# Designing a minibinder against a DUF930 protein

A tryptophan lies on a helix of the DUF930 domain-containing protein from Komagataeibacter, offering a broad aromatic face among charged and polar neighbors. Our 88-residue minibinder starts with its third helix across this site. Every structure and binding outcome here comes from computer prediction, with nothing measured.

Target: MNAMRCLCAGLGLLAMLRPACGAPVVAGPSPAERRIIDRQISRIADPATRRAVQGQDMAWQMTTFLCENAARAVLVRMGSQPHRFFLQDAGPGSQVVASAALVSGRGQFLRAGNGIEWVGFTWACHLDPATGHVVRLDVTPTGPVQAGP

Starting binder: SLAEEVRKIIERHGRAAARHPGDVERIVEELKRELREFFGEARISDDEEEWQVRIAMKIISRVKPAARRGQELNKLGQGLIKAARERA

Modelled complex:
Amino acid sequence: MNAMRCLCAGLGLLAMLRPACGAPVVAGPSPAERRIIDRQISRIADPATRRAVQGQDMAWQMTTFLCENAARAVLVRMGSQPHRFFLQDAGPGSQVVASAALVSGRGQFLRAGNGIEWVGFTWACHLDPATGHVVRLDVTPTGPVQAGP
Amino acid sequence: SLAEEVRKIIERHGRAAARHPGDVERIVEELKRELREFFGEARISDDEEEWQVRIAMKIISRVKPAARRGQELNKLGQGLIKAARERA
């Protein structure tokens, strides 16, 4: 509270047009990353689905179209059935864009075997902003998720 | 076909949501669960159809419970099924 009063007192009215203090700065995708995302959106055959995807936030679009496919091989090596995983899109820490080079979050995968067991994890998607490709995707298991039907 | 089975699942839940508007949030969660189970059991030879279904499932999962009705869910699902059918 006190720091903001000091800033306002020093500069006059035109200086008050500065960017909002304290708001998170969320870097957008790089031009190469945006190009990949737009190409994937154009693959969506249904116009209503495509419009709904176009309206999703940047964190969702980067996670879905830049990072998710790279997670498959890593998660299968950790015991996921193929294609039986998702990167979470709701809740704290679920899709965090630190920069065009780093997106992180949480997810769950269904463990291979006879039972139905979902395993939670955190992930970090390291991107090359010049190409839009994933350099590395790190996954850290966080343990079993409470069972649901 | 995969597209027909997904359409049936979405339409069933869409009709339920239209009949029971007070239960829309519960019905959406049941739809998500059934699609996850169905998708995990599918042995799809057409990677494009699988991709289209996966994208549609992700969008359906973002439906706002209080603001959505079965007609909206059904419209999104029918559009997906039409697009998948035209590619098959």

Replacements are always in the binder. Each design is built on and compared with the baseline, the best design so far.

## Helix 3 and its neighbors

Design 1 changes Ala56 to Leu, where alanine only grazes the target's Thr49. Predicted affinity rises, and Leu56 enters the baseline. The binder shifts, but leucine also just grazes Thr49, so the contacts leave the gain unexplained.

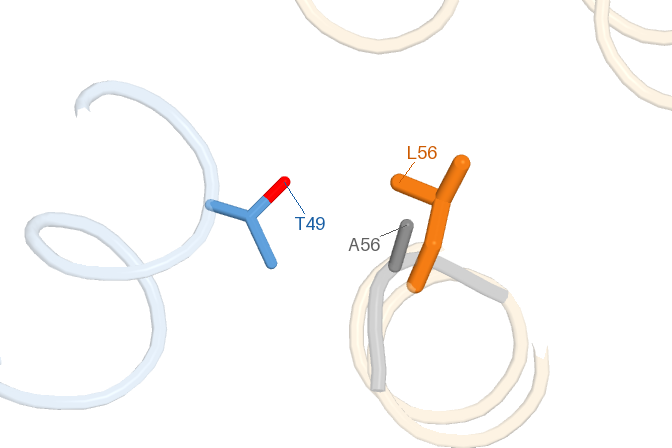
Ala56 to Leu beside Thr49, with the old side chain gray, the new one orange and target residues blue. Only one of the repeated predictions is pictured each time, with dashes for its possible hydrogen bonds; the discussion ignores those that don't recur across predictions.

Design 2 combines Gly40 to Ala, Ile59 to Ala and Ile60 to Met. Gly40 brushes the target's Gln81, Arg84 and Leu110, Ile59 packs against its Ala52, Val53, Gln56 and Trp60, and Ile60 has no lasting contact. Predicted affinity falls. Ala40 rests on Leu110 and Met60 finds no partner, while Ala59 hardly reaches its patch. Lost nonpolar packing may contribute, though no replacement is isolated.

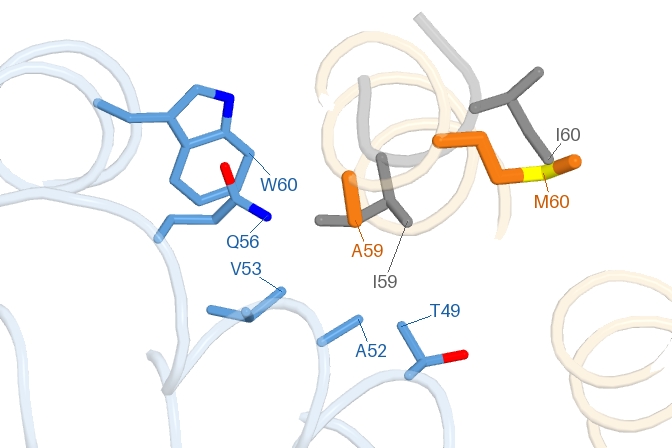
Ile59 to Ala and Ile60 to Met near target Thr49, Ala52, Val53, Gln56 and Trp60.

Design 3 changes Glu41 to Pro, at a helix 2 position without steady target contact. It is predicted to bind more weakly, and its placement is uncertain. Proline lacks a backbone amide hydrogen and may disturb the helix.

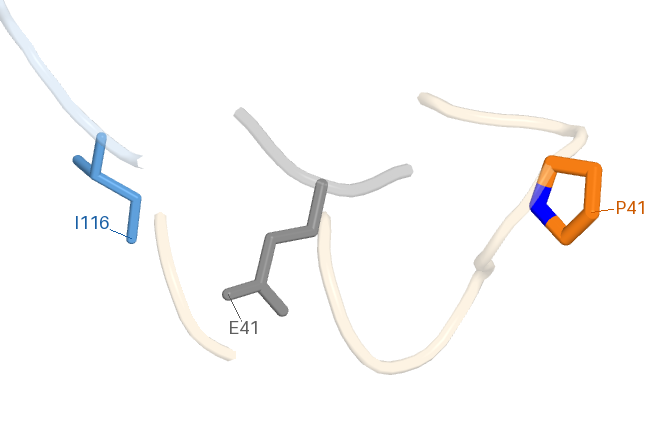
Glu41 to Pro near target Ile116, overlaid on the earlier pose.

Design 4 brings Glu50 to Gln, Arg54 to Gln and Ile59 to Thr. Glu50 hydrogen-bonds to the target's His83, and Ile59 covers the Trp60 patch. Arg54 forms a salt bridge with the target's Glu68, lies near its like-charged Arg72 and bonds to its backbone at His83 and Phe85. Together the replacements are predicted to be harmless, and the baseline stands. Gln50 bonds to the His83 backbone, Gln54 keeps the Phe85 bond and packs on Phe86, and Thr59 retains only Trp60. Gains and losses may cancel.

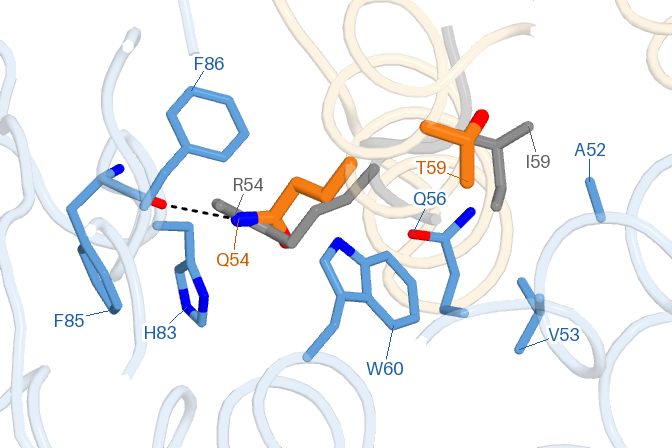
Arg54 to Gln and Ile59 to Thr, with target Trp60, His83, Phe85 and Phe86.

Design 5 changes only Arg54 to Phe, replacing the partner of the target's Glu68. Predicted affinity is lower, and no reliable pose emerges. Phenylalanine can supply neither the salt bridge nor the side-chain hydrogen bonds.

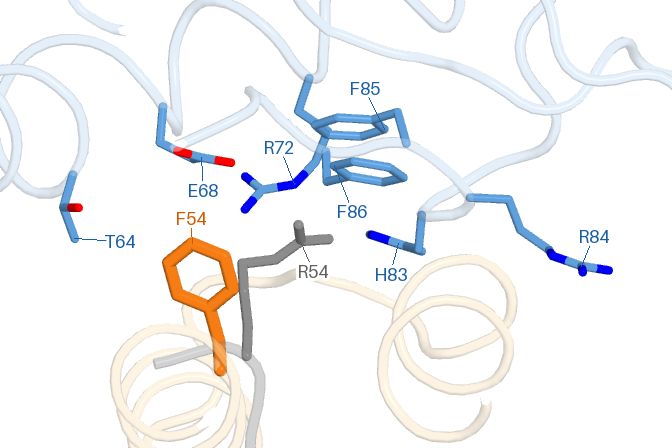
Arg54 to Phe among target Glu68, Arg72, His83 and Phe85.

Design 6 tries Arg54 to Ile at the same polar site. Predicted affinity falls here too, again without a dependable pose. Since glutamine is tolerated in design 4, hydrogen bonding probably matters more here than charge.

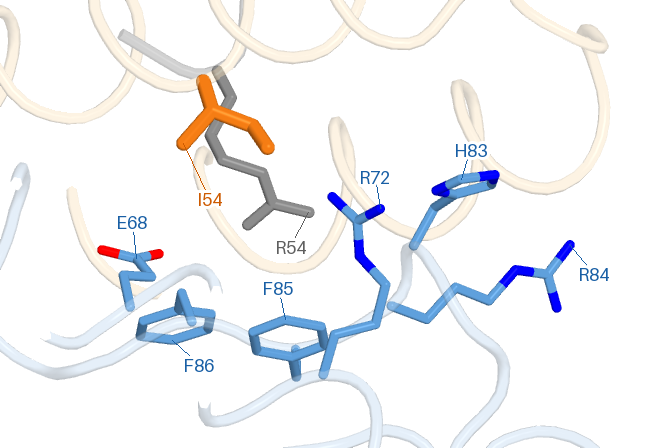
Arg54 to Ile near target Glu68, Arg72, His83 and Phe85.

## Helix 4 and the surrounding contacts

Design 7 changes Arg68 to Ala in helix 4, where arginine has no regular target partner. Predicted affinity holds level and the baseline stays. Alanine has none either, suggesting a position outside the interface.

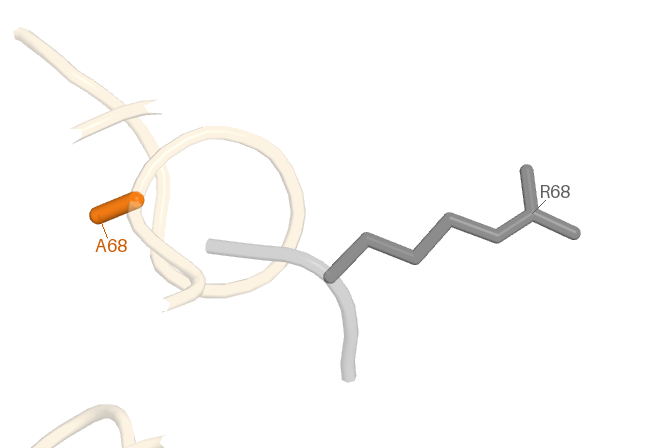
Arg68 to Ala, with the old binder overlaid on the new pose and no target residue nearby.

Design 8 pairs Arg36 to Lys with Gln52 to Pro. Arg36, in helix 2, lies against the target's Phe86 and Trp118, while Gln52 hydrogen-bonds to its backbone at Arg43 and Ala45. The pair is predicted to be very harmful, leaving the pose unresolved. Proline cannot make glutamine's bonds and may kink helix 3, but lysine could share the blame.

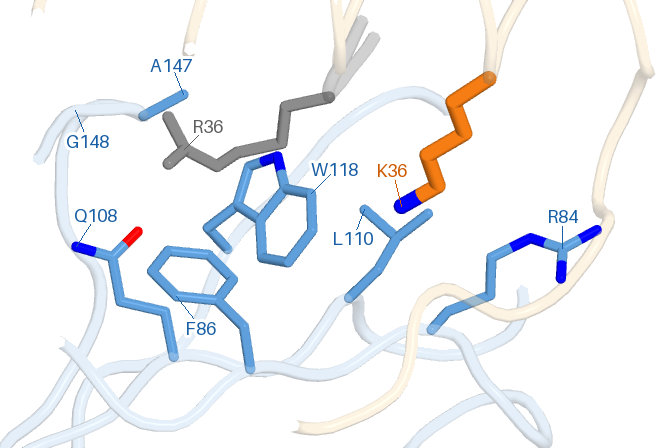
Arg36 to Lys near target Phe86 and Trp118, overlaid on the earlier pose.

Design 9 changes Leu80 to Gln, where leucine skims the target's Asp46. Predicted affinity is about the same, so leucine stays. Glutamine is equally peripheral, which probably explains the indifference.

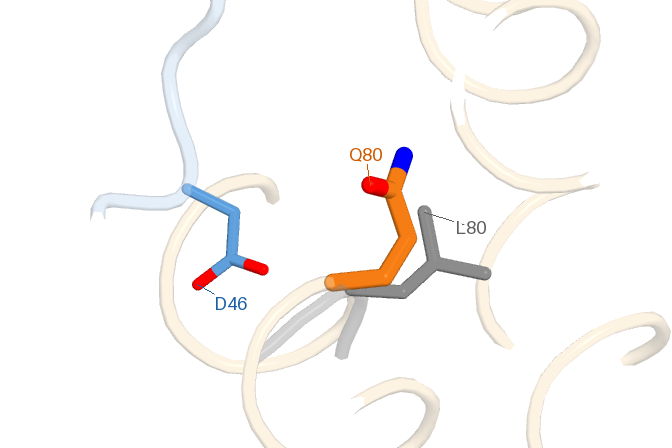
Leu80 to Gln beside target Asp46.

Design 10 combines Leu56 to Ala with Lys82 to Glu. Leu56 grazes the target's Thr49, and Lys82 has no steady contact. This design is predicted to bind much more tightly and becomes the baseline. Ala56 still grazes Thr49, and Glu82 lightly meets the target's His83 and Arg84. The binder shifts, and its Arg7 gains a salt bridge with the target's Asp46.

Restoring Ala56 leaves Glu82 as the only difference from the start, so it earns the credit for the gain over that sequence. A negative charge plausibly suits the approach to Arg84 better than a positive one, although no salt bridge appears there.

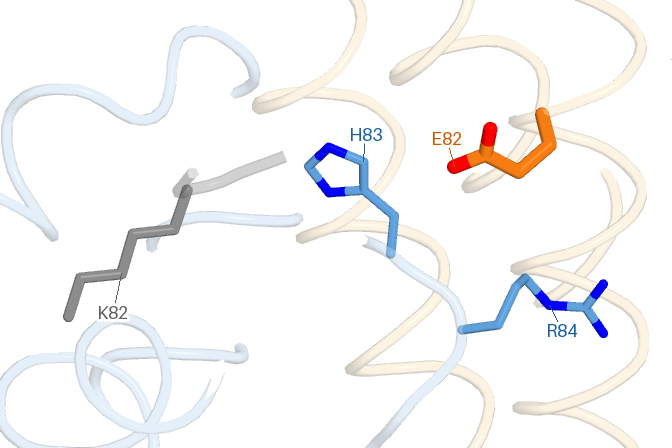
Lys82 to Glu near target His83 and Arg84, with the old binder overlaid on the new pose.

Design 11 makes Gly77 to Ala and Ala83 to Glu, at helix 4 positions that now lack steady target contacts. Predicted affinity falls sharply, and the binder cannot be placed reliably. Larger side chains might crowd the binder's own fold, but the contacts offer no explanation.

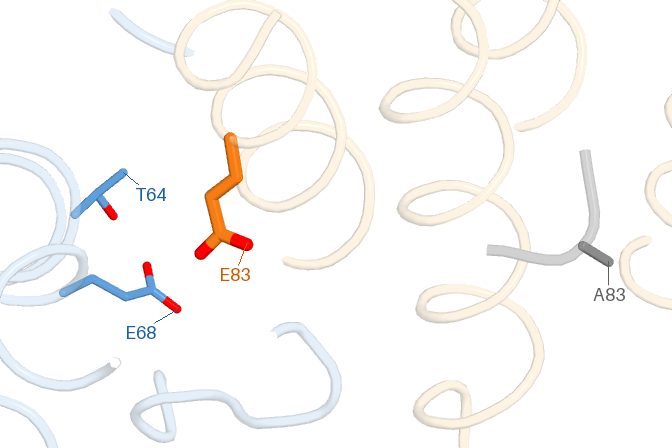
Ala83 to Glu with target Thr64 and Glu68, overlaid on the earlier pose.

Design 12 joins Ser45 to Leu, in a loop, with Ala83 to Glu. Neither original residue holds on to the target. Predicted affinity is far lower. The new residues make no steady contact either, but the binder's Gln71 leaves the target's Gln88, and its Lys75 and Gln78 lose hydrogen bonds to Arg84. Glu83, shared with design 11, is a suspect, though it is never tested alone.

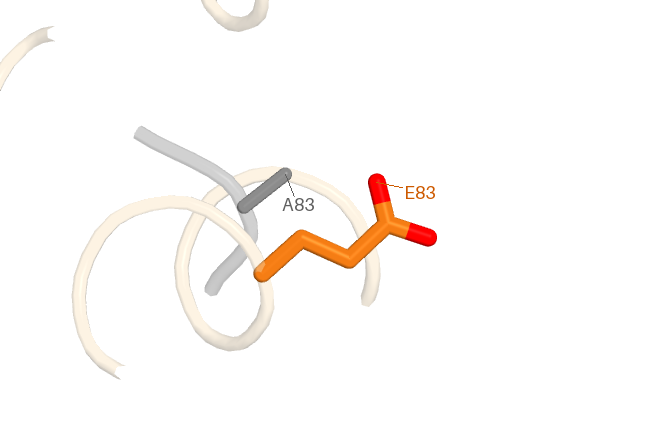
Ala83 to Glu, with no target residue close enough to draw.

## The target's Arg43 to Asp46 segment and the binder's scaffold

Design 13 combines Glu4 to Ala with Gln52 to Asp. Glu4, in helix 1, sits near the target's like-charged Asp46. Gln52 bonds to the target backbone at Arg43 and Ala45 and packs on Ile44 and Ala45. The design is predicted to bind much more weakly, with no trustworthy pose. Aspartate is shorter than glutamine and cannot donate hydrogen bonds, so it may fail to grip this backbone, though its effect is not isolated.

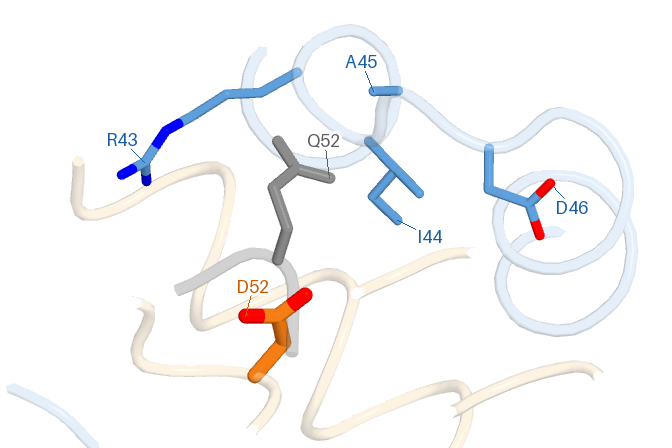
Gln52 to Asp beside target Arg43 through Asp46, overlaid on the earlier pose.

Design 14 changes Trp51 to Phe, replacing a ring that rests on the target's Arg43 and Ile44. Predicted affinity falls steeply. Phenylalanine keeps both contacts and adds the target's Gln40 and Phe65, yet the binder shifts and its Arg7 loses the salt bridge to Asp46. The larger tryptophan may set the pose, so extra contacts need not mean a better design.

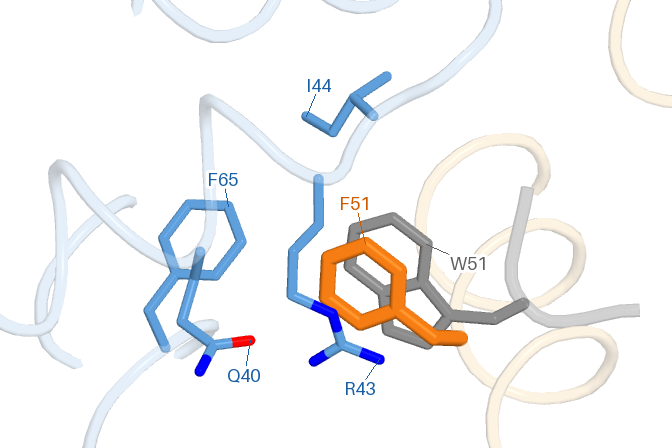
Trp51 to Phe against target Gln40, Arg43, Ile44 and Phe65.

Design 15 makes Val28 to Ile in helix 2, with Pro65 to Phe and Ala66 to Gly where helix 3 ends. None of the old residues steadily touches the target. Predicted affinity is higher, and all three enter the baseline. The new residues also stay clear, but the binder's Lys58 gains a hydrogen bond to the target's Thr64. Its Gln71 trades a bond to the target's Gln108 for backbone bonds at Asp89 and Ala90. The trio may act indirectly by adjusting how the helices sit.

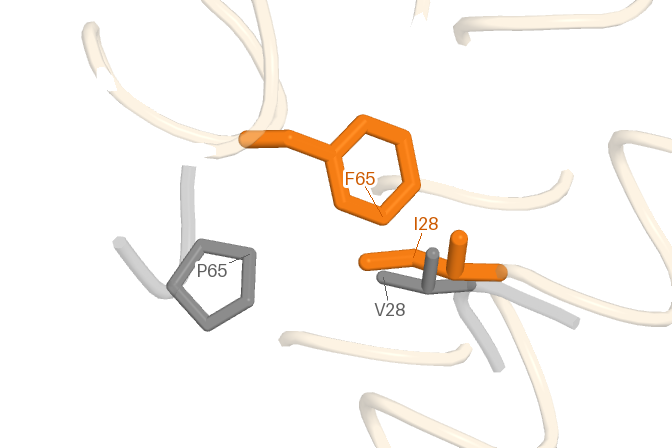
Val28 to Ile and Pro65 to Phe, with no target residue within drawing range.

Design 16 changes Glu4 to Tyr, where glutamate lies against the target's Asp46. The replacement is predicted to be harmless but brings no gain, so glutamate remains. Tyrosine only brushes Asp46, and relief from repulsion may be offset by lost packing.

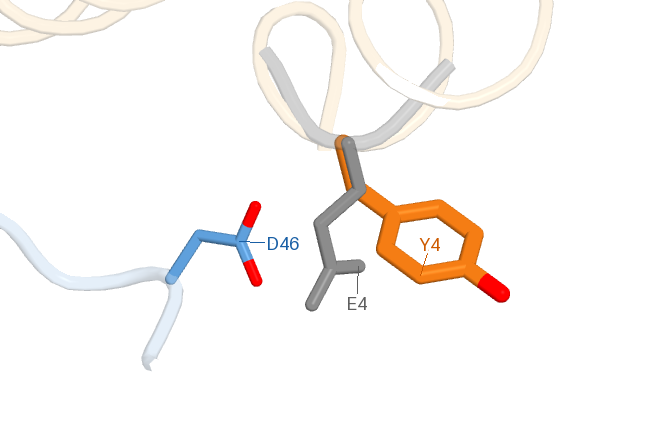
Glu4 to Tyr beside target Asp46.

Design 17 combines Arg7 to Phe, Ile59 to Arg and Ile60 to Gln. Arg7 pairs with the target's Asp46 and packs on Ala48, Ile59 covers the Trp60 patch, and Ile60 skims the target's Thr49 and Ala52. Predicted affinity is much lower. Phe7 packs on Ala48, Thr49 and Ala52 but cannot form the salt bridge. Arg59 keeps isoleucine's partners, and Gln60 loses contact. The missing bridge and a charge on a largely nonpolar patch could both contribute.

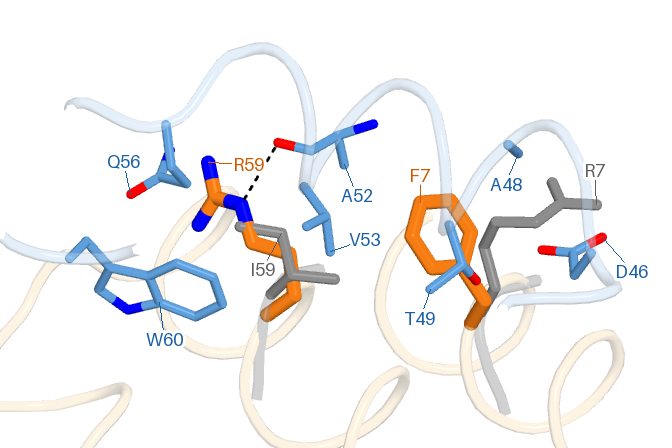
Arg7 to Phe and Ile59 to Arg, with target Asp46, Ala48, Val53 and Trp60.

## The whole interface

Design 15 is the best overall. It carries Ile28, Phe65, Gly66 and Glu82, has a confidently modelled interface and is predicted to bind much more tightly than the start.

Final binder: SLAEEVRKIIERHGRAAARHPGDVERIIEELKRELREFFGEARISDDEEEWQVRIAMKIISRVKFGARRGQELNKLGQGLIEAARERA

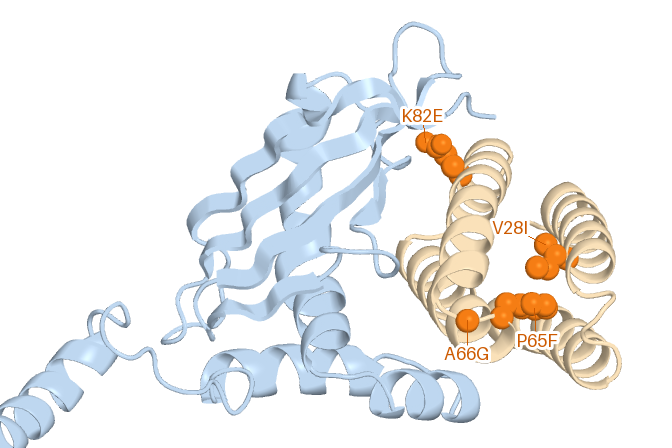
The final complex, with the target pale blue, the binder pale orange and side chains that differ from the start as orange spheres.

The predictions favor a nonpolar center on helix 3: Trp51 against the target's Arg43 and Ile44, Ile55 against its Ile44, Val53 and Phe65, and Ile59 beside its Trp60. Around this they favor complementary charges, with binder Arg7, Glu48, Lys58 and Arg62 meeting target Asp46, Arg43, Glu68 and Asp89, respectively. Binder positions 52 and 54 appear to need long side chains that donate hydrogen bonds. On helix 4, Gln71, Lys75 and Gln78 supply further hydrogen bonds, and glutamate is preferred to lysine at position 82, beside the target's Arg84.

The predictions disfavor proline at binder position 41, phenylalanine at 51 and nonpolar side chains at 54. Less certainly, since these come only in combinations, they warn against losing Arg7 or Gln52, placing alanine or arginine at 59, and putting glutamate at 83.